# Antibody variants against a stress-response A/B barrel protein

The target is a bacterial stress-response A/B barrel domain-containing protein: MIKMIITLNRRKGMTHEEFTDYQRNVHRPLLMSIPEAKQYIRRFVVSYPVPAPRYPEPAYDSVVEAWFDSMADLEALFFSENFLKIVDPDHENFIDLSTFGRIICEEDVVIDGE

The starting binder is an antibody Fv (VH and VL): VH: QVQLVQSGAEVKKPGASVKVSCKASGYTLSRYYINWMRQAPGQGLEWMGWIDGDDGETTYADKFQGRVTFTLDTSISTAYMELSRLRSDDTAVYYCAREKKSLLINPGFDIWGQGTLVTVSS VL: DVVMTQSPLSLPVTLGQPASISCRSSQSLLDKYGRNALHWYLQKPGQSPQLLIYEASIRRSGVPDRFSGSGSGTDFTLKISRVEAEDVGVYYCMQNLDGLVTFGQGTKLEIK

Modelled complex:
Amino acid sequence: MIKMIITLNRRKGMTHEEFTDYQRNVHRPLLMSIPEAKQYIRRFVVSYPVPAPRYPEPAYDSVVEAWFDSMADLEALFFSENFLKIVDPDHENFIDLSTFGRIICEEDVVIDGE
Amino acid sequence: QVQLVQSGAEVKKPGASVKVSCKASGYTLSRYYINWMRQAPGQGLEWMGWIDGDDGETTYADKFQGRVTFTLDTSISTAYMELSRLRSDDTAVYYCAREKKSLLINPGFDIWGQGTLVTVSS
Amino acid sequence: DVVMTQSPLSLPVTLGQPASISCRSSQSLLDKYGRNALHWYLQKPGQSPQLLIYEASIRRSGVPDRFSGSGSGTDFTLKISRVEAEDVGVYYCMQNLDGLVTFGQGTKLEIK
Repeated sequence: MIKMIITLNRRKGMTHEEFTDYQRNVHRPLLMSIPEAKQYIRRFVVSYPVPAPRYPEPAYDSVVEAWFDSMADLEALFFSENFLKIVDPDHENFIDLSTFGRIICEEDVVIDGE
Repeated sequence: QVQLVQSGAEVKKPGASVKVSCKASGYTLSRYYINWMRQAPGQGLEWMGWIDGDDGETTYADKFQGRVTFTLDTSISTAYMELSRLRSDDTAVYYCAREKKSLLINPGFDIWGQGTLVTVSS
Repeated sequence: DVVMTQSPLSLPVTLGQPASISCRSSQSLLDKYGRNALHWYLQKPGQSPQLLIYEASIRRSGVPDRFSGSGSGTDFTLKISRVEAEDVGVYYCMQNLDGLVTFGQGTKLEIK
């Protein structure tokens, strides 16, 4: 099981709310519109920071986590024609790409539910 | 299946030209560059330049500027490299490779052709 | 022009022992999107080069986990934890920053 973590900040000139609306209502439907997304992604989570008194301003506008069975499946999505033509170009419309963070990792589950 | 399949070996005399083909299958060229490299016998890889699969824009390495021309035929998904005024030190295996126009991931050259031997001898 | 320098150029290794190959660039290979535009290839005898590691540290699917890449900016390393007979060939680092491409000179790995 491989996880991709992506950290995102909004494009210059957007508010945080405009960014979250765009990601939720435009970008995520584009990702979910390609067959490779449902074929290869096992779990997909987008986290949005919440205001927290006494904490610094959040470093990111959102964090994406996507789980895959293997590196082969991760590559099958991200190298696919549909991803390259439909999904990847849309990143320019709402993301400051100079701040794009990307981590490929494995999980060590320390506490698991019953 | 994603592939790059190159034309067969060529034997040329000094002063001639050679044109190597590189046929793409299983993908649309518009989101890729096709890069050309060569490798002289016993030597390392040398980049010659690329052609943009979308609009046919080219970049040539300085060493080859004025002698090399890249072209596309999008109707058959084929890129071409033509090298003119051949000399004996142009004897090499010539490779094509694709480079994705990806914003998220930069995989370098993920797919290479099988190579085309060009021999230049008198 | 970005100059890529590999070390060593010849690497005789005993089967089962580790191997390490260095690649240095004349300028930082971090692009404006925070990616290291540095990739490792293996060219086995009589074959085309094949991608092993992209973005300095990401192992291509299907590449054995004994291969690893590390480094950032100007200094990069490819490691093989235990060399096998199938690892014989020439290893190249390559940069593709800013639409221009440079290969290292190559490192020939042989079993001694």

Every structure and binding outcome here is predicted from modeled complexes, not measured. Binder residues carry H: for the heavy chain or L: for the light chain, target residues have no prefix, and numbering is sequential along each chain.

## The site

The site is mostly helical, with hydrophobic F78, F79, F83 and L84 among acidic E75, E81 and D88. Strands contribute M4, R102 and I104, and a loop adds L97 and F100. Each variant makes one change to the current lead, initially the starting design.

## H:S102K

The predicted binding call for H:S102K is a large loss. The CDR-H3 serine only grazes L84 and D88, and the lysine variant cannot be placed reliably. Lysine might seem a good partner for D88, but there may be no room for it.

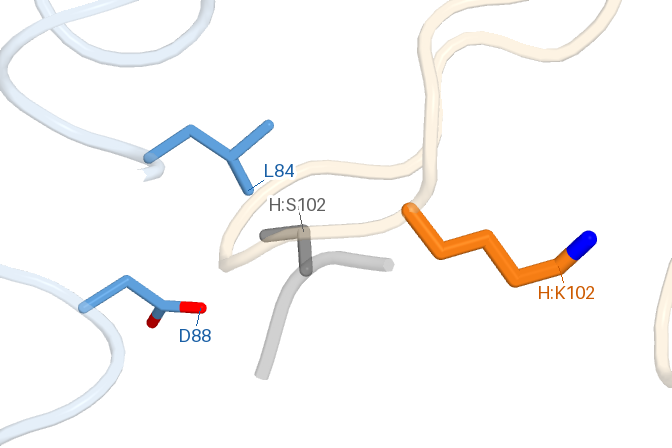
H:S102K near L84 and D88, with the old side chain gray, the new one orange and target residues blue. In every panel, a dashed line is a polar contact in that particular model; the discussion ignores those that don't recur across predictions.

## L:Y54N

With L:Y54N, the modeled interface is likely far worse than the current lead's. This framework tyrosine hydrogen-bonds to E75 and rests against F79. The variant's geometry is uncertain, but asparagine is probably too short to do both jobs.

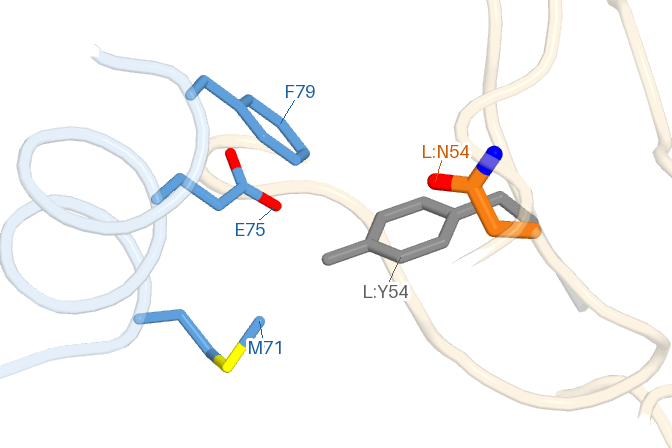
L:Y54N laid onto the earlier design's pose, with M71, E75 and F79.

## H:T28Y

H:T28Y appears to impair predicted binding. In CDR-H1, threonine hydrogen-bonds to E81 through both backbone and side chain. No dependable arrangement emerges for tyrosine, whose distant hydroxyl is unlikely to reproduce that pairing.

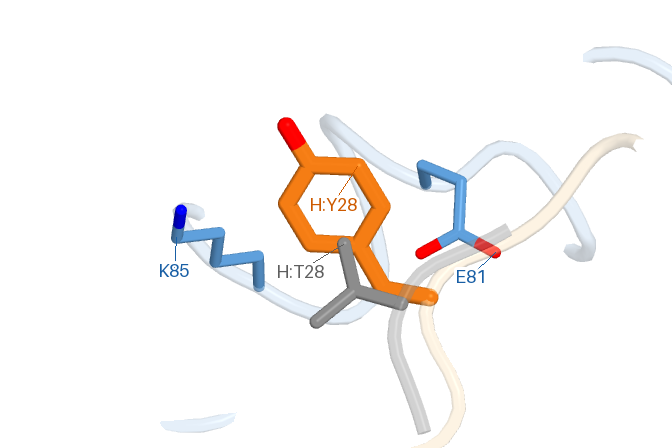
H:T28Y beside E81 and K85.

## L:R60P

Between the current lead and L:R60P, the better predicted binder is the lead. This CDR-L2 arginine hardly reaches E75, so its contacts explain little, and the variant's placement is unresolved. Proline may distort the backbone beside L:S61, which hydrogen-bonds to E75.

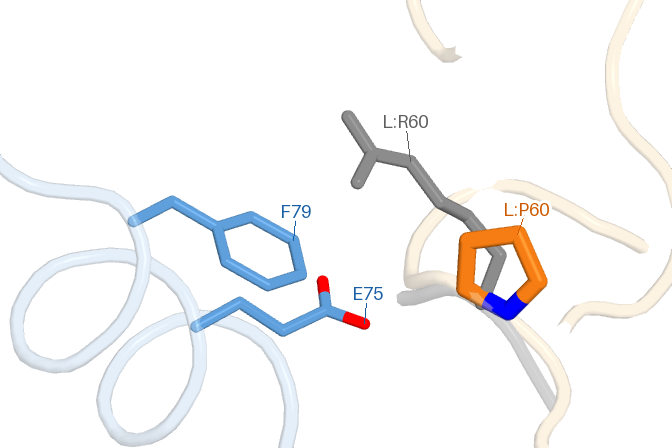
L:R60P with E75 and F79.

## H:K100Y

With H:K100Y, predicted binding goes up, and the variant becomes the current lead. Both side chains lie against F79 and L84 from CDR-H3, while nearby H:L104 gains contact with M4. An uncharged residue plausibly suits this hydrophobic patch better.

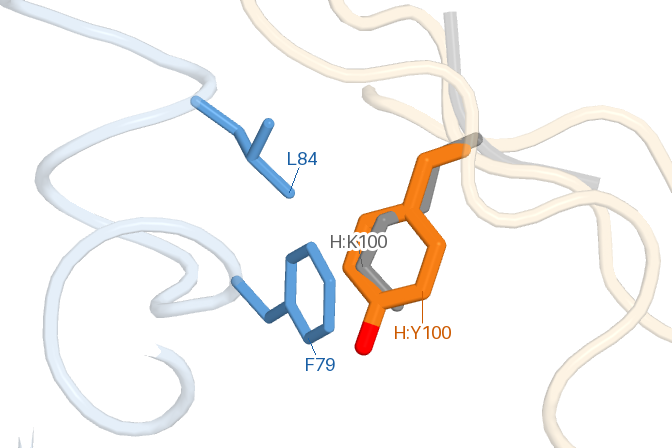
H:K100Y beside F79 and L84.

## L:S61Y

Judged against the current lead, L:S61Y is predicted to diminish binding greatly. The CDR-L2 serine nestles against M71 and A72, hydrogen-bonding to E75 through backbone and side chain. Tyrosine probably overcrowds this spot, though no trustworthy structure shows how.

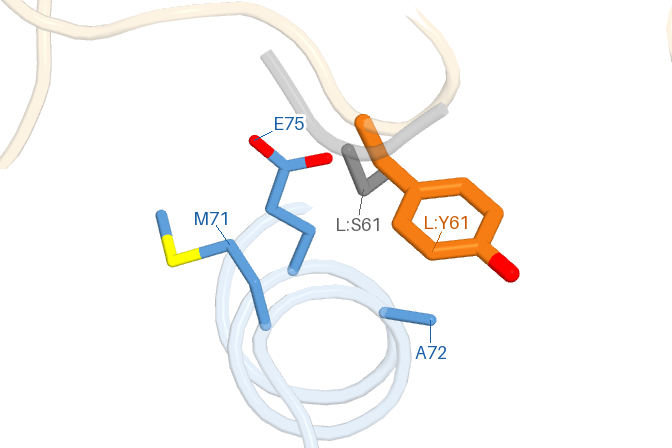
L:S61Y with M71, A72 and E75.

## H:L104W

The computed call for H:L104W is a loss in binding. This CDR-H3 leucine sits among M4, I6, F78, F83, F100 and R102, with backbone hydrogen bonds to D88 and R102. The new contacts are uncertain. Tryptophan is also hydrophobic, but may be too large for the pocket.

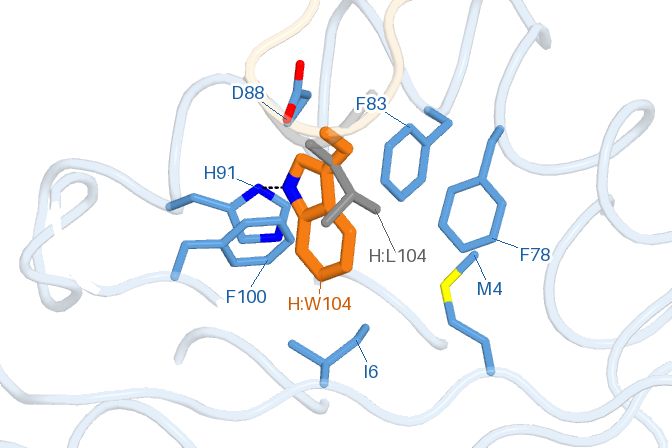
H:L104W among M4, I6, F78, F83, D88, H91 and F100.

## L:R59S

L:R59S likely gives a worse modeled interface than the current lead. At this CDR-L2 position, arginine and serine alike only skim M71 and E75, so the contacts do not explain the loss.

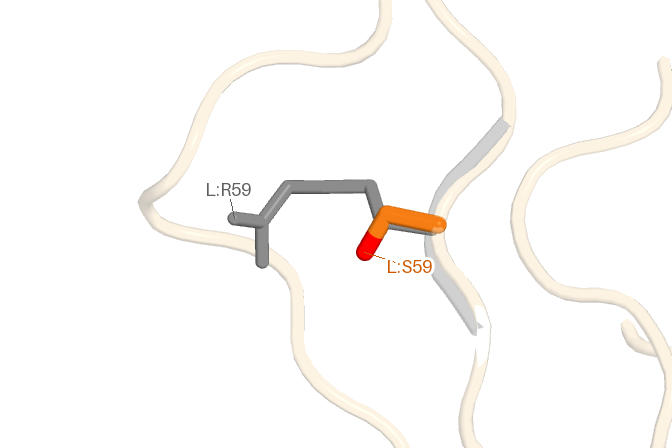
L:R59S, with no target residue close enough to draw.

## H:S102D

H:S102D appears to impair predicted binding severely. It puts a negative charge near D88, where serine makes only marginal contact, and leaves the binding geometry unsettled. Repulsion may contribute, but lysine also fares badly, suggesting that the position needs something small and neutral.

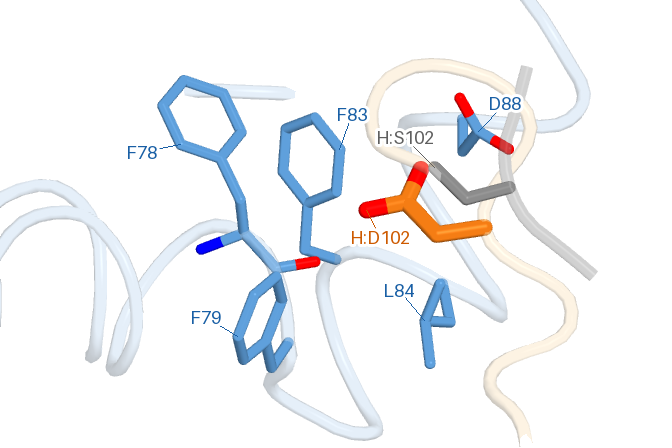
H:S102D with F78, F79, F83, L84 and D88.

## L:Y33D

Of the current lead and L:Y33D, the lead is expected to bind better. The CDR-L1 tyrosine leans on L97. Aspartate cannot be positioned with confidence, but a short, charged side chain is presumably a poor partner for leucine.

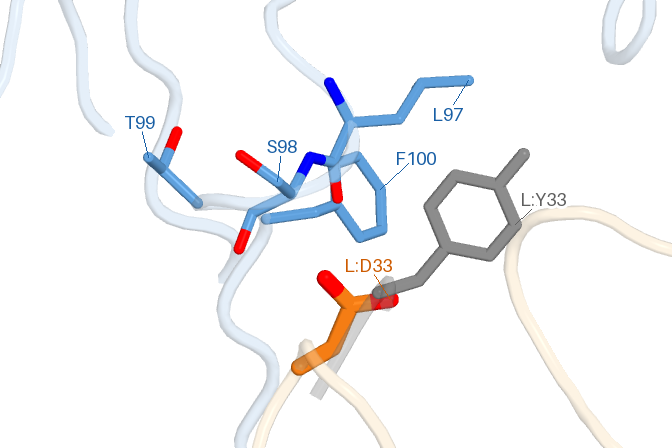
L:Y33D near L97, S98, T99 and F100.

## H:R31A

Predicted binding rises with H:R31A, which joins H:Y100 in the current lead. This CDR-H1 position gives up a hydrogen bond to the L84 backbone but keeps its packing against L84 and K85. Elsewhere, L:R60 gains a salt bridge with E75. Removing a long, positive side chain near K85 may let the binder settle more favorably.

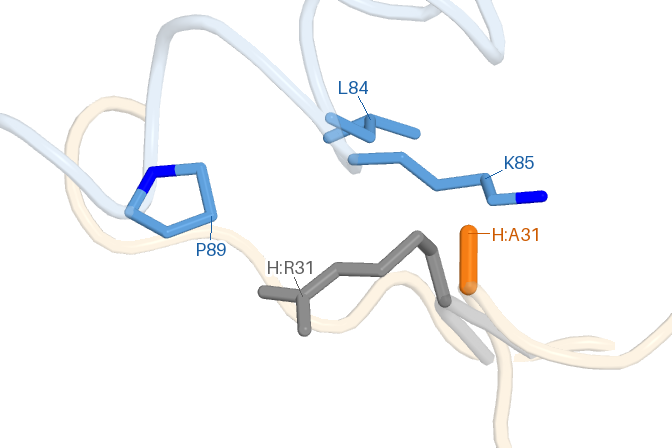
H:R31A with L84, K85 and P89.

## H:I105F

Relative to the current lead, H:I105F confers improved predicted binding and is carried forward. The CDR-H3 phenylalanine retains isoleucine's contacts with M4, F78 and F79 and also reaches R102. A ring may fill this space better, and it can interact favorably with both aromatic residues and arginine.

Other contacts shift too: H:L104 trades M4, I6 and F100 for H91, while L:Y33 picks up S98 and F100.

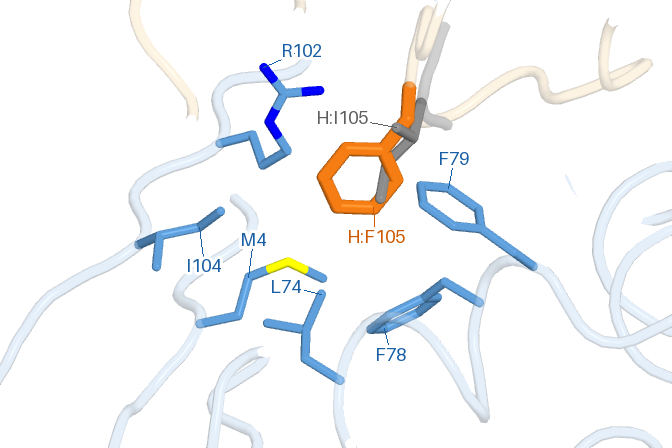
H:I105F among M4, L74, F78, F79, R102 and I104.

## H:Y100V

The predicted binding call for H:Y100V is a gain, so valine replaces tyrosine in the current lead. It still meets F79 and L84. H:Y32 now hydrogen-bonds to the backbones of F79 and E81, and H:A31 contacts E81. L:Y33 loses S98, and L:R35 no longer sits close to the like-charged R102.

Valine thus outranks tyrosine, which outranks lysine. A compact hydrophobic residue may cover the patch while letting CDR-H1 approach more closely.

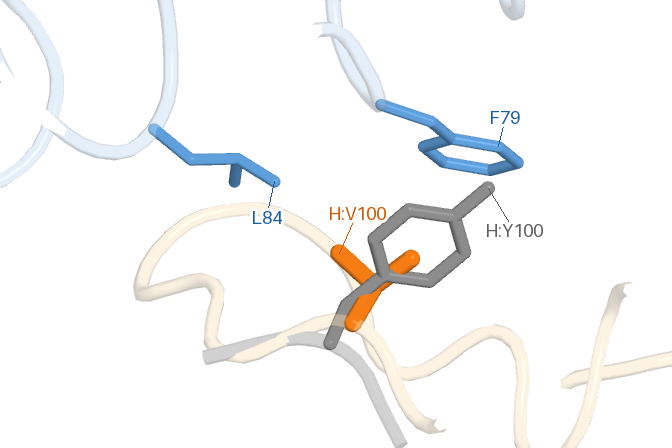
H:Y100V beside F79 and L84.

## H:L103W

The modeled interface of H:L103W is likely about equal to that of the current lead, which keeps its leucine. That CDR-H3 residue touches D88, E92 and L97, and its backbone hydrogen-bonds to D88. Tryptophan hydrogen-bonds to D88 and H91 and lies against H91, L97 and F100, while H:L104 loses H91. The gains and losses seem to cancel.

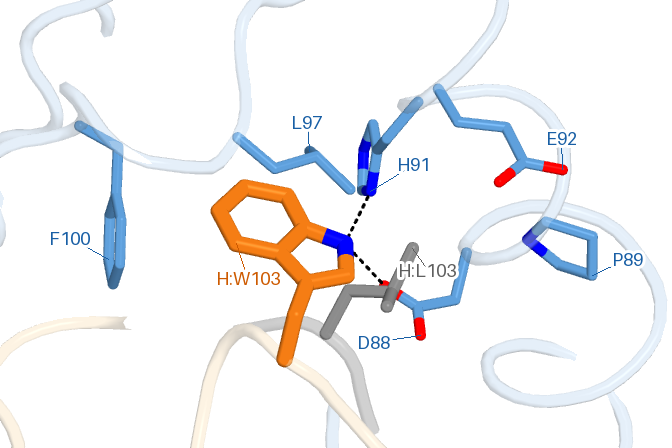
H:L103W with D88, P89, H91, E92, L97 and F100.

## The resulting design

The best design combines H:R31A, H:K100V and H:I105F and is predicted to bind far better than the start, with a confidently modeled interface.

Its sequence is: VH: QVQLVQSGAEVKKPGASVKVSCKASGYTLSAYYINWMRQAPGQGLEWMGWIDGDDGETTYADKFQGRVTFTLDTSISTAYMELSRLRSDDTAVYYCAREVKSLLFNPGFDIWGQGTLVTVSS VL: DVVMTQSPLSLPVTLGQPASISCRSSQSLLDKYGRNALHWYLQKPGQSPQLLIYEASIRRSGVPDRFSGSGSGTDFTLKISRVEAEDVGVYYCMQNLDGLVTFGQGTKLEIK

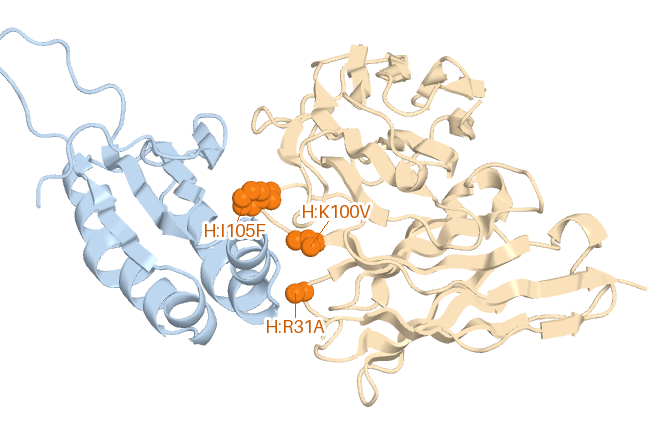
The final complex, with the target pale blue, the binder pale orange and side chains that differ from the start as orange spheres.

## What this target wants

The predictions favor a hydrophobic CDR-H3 with each side chain sized to its place: compact valine at H:100 against F79 and L84, leucine at H:104 against F78 and F83, and phenylalanine at H:105 among M4, F78, F79 and R102. H:103 accepts leucine or tryptophan.

Around this core, they favor alanine at H:31, tyrosine at L:33 against L97, and polar partners for the target's charges. H:T28 meets E81, L:E55 pairs with R102, and L:Y54, L:R60 and L:S61 converge on E75.

They disfavor either charge at H:102 and bulky rings at H:28, H:104 or L:61, as well as short polar replacements for L:Y33 and L:Y54. Serine at L:59 and proline at L:60 also lower predicted binding, so a residue with little direct contact is not necessarily free to change.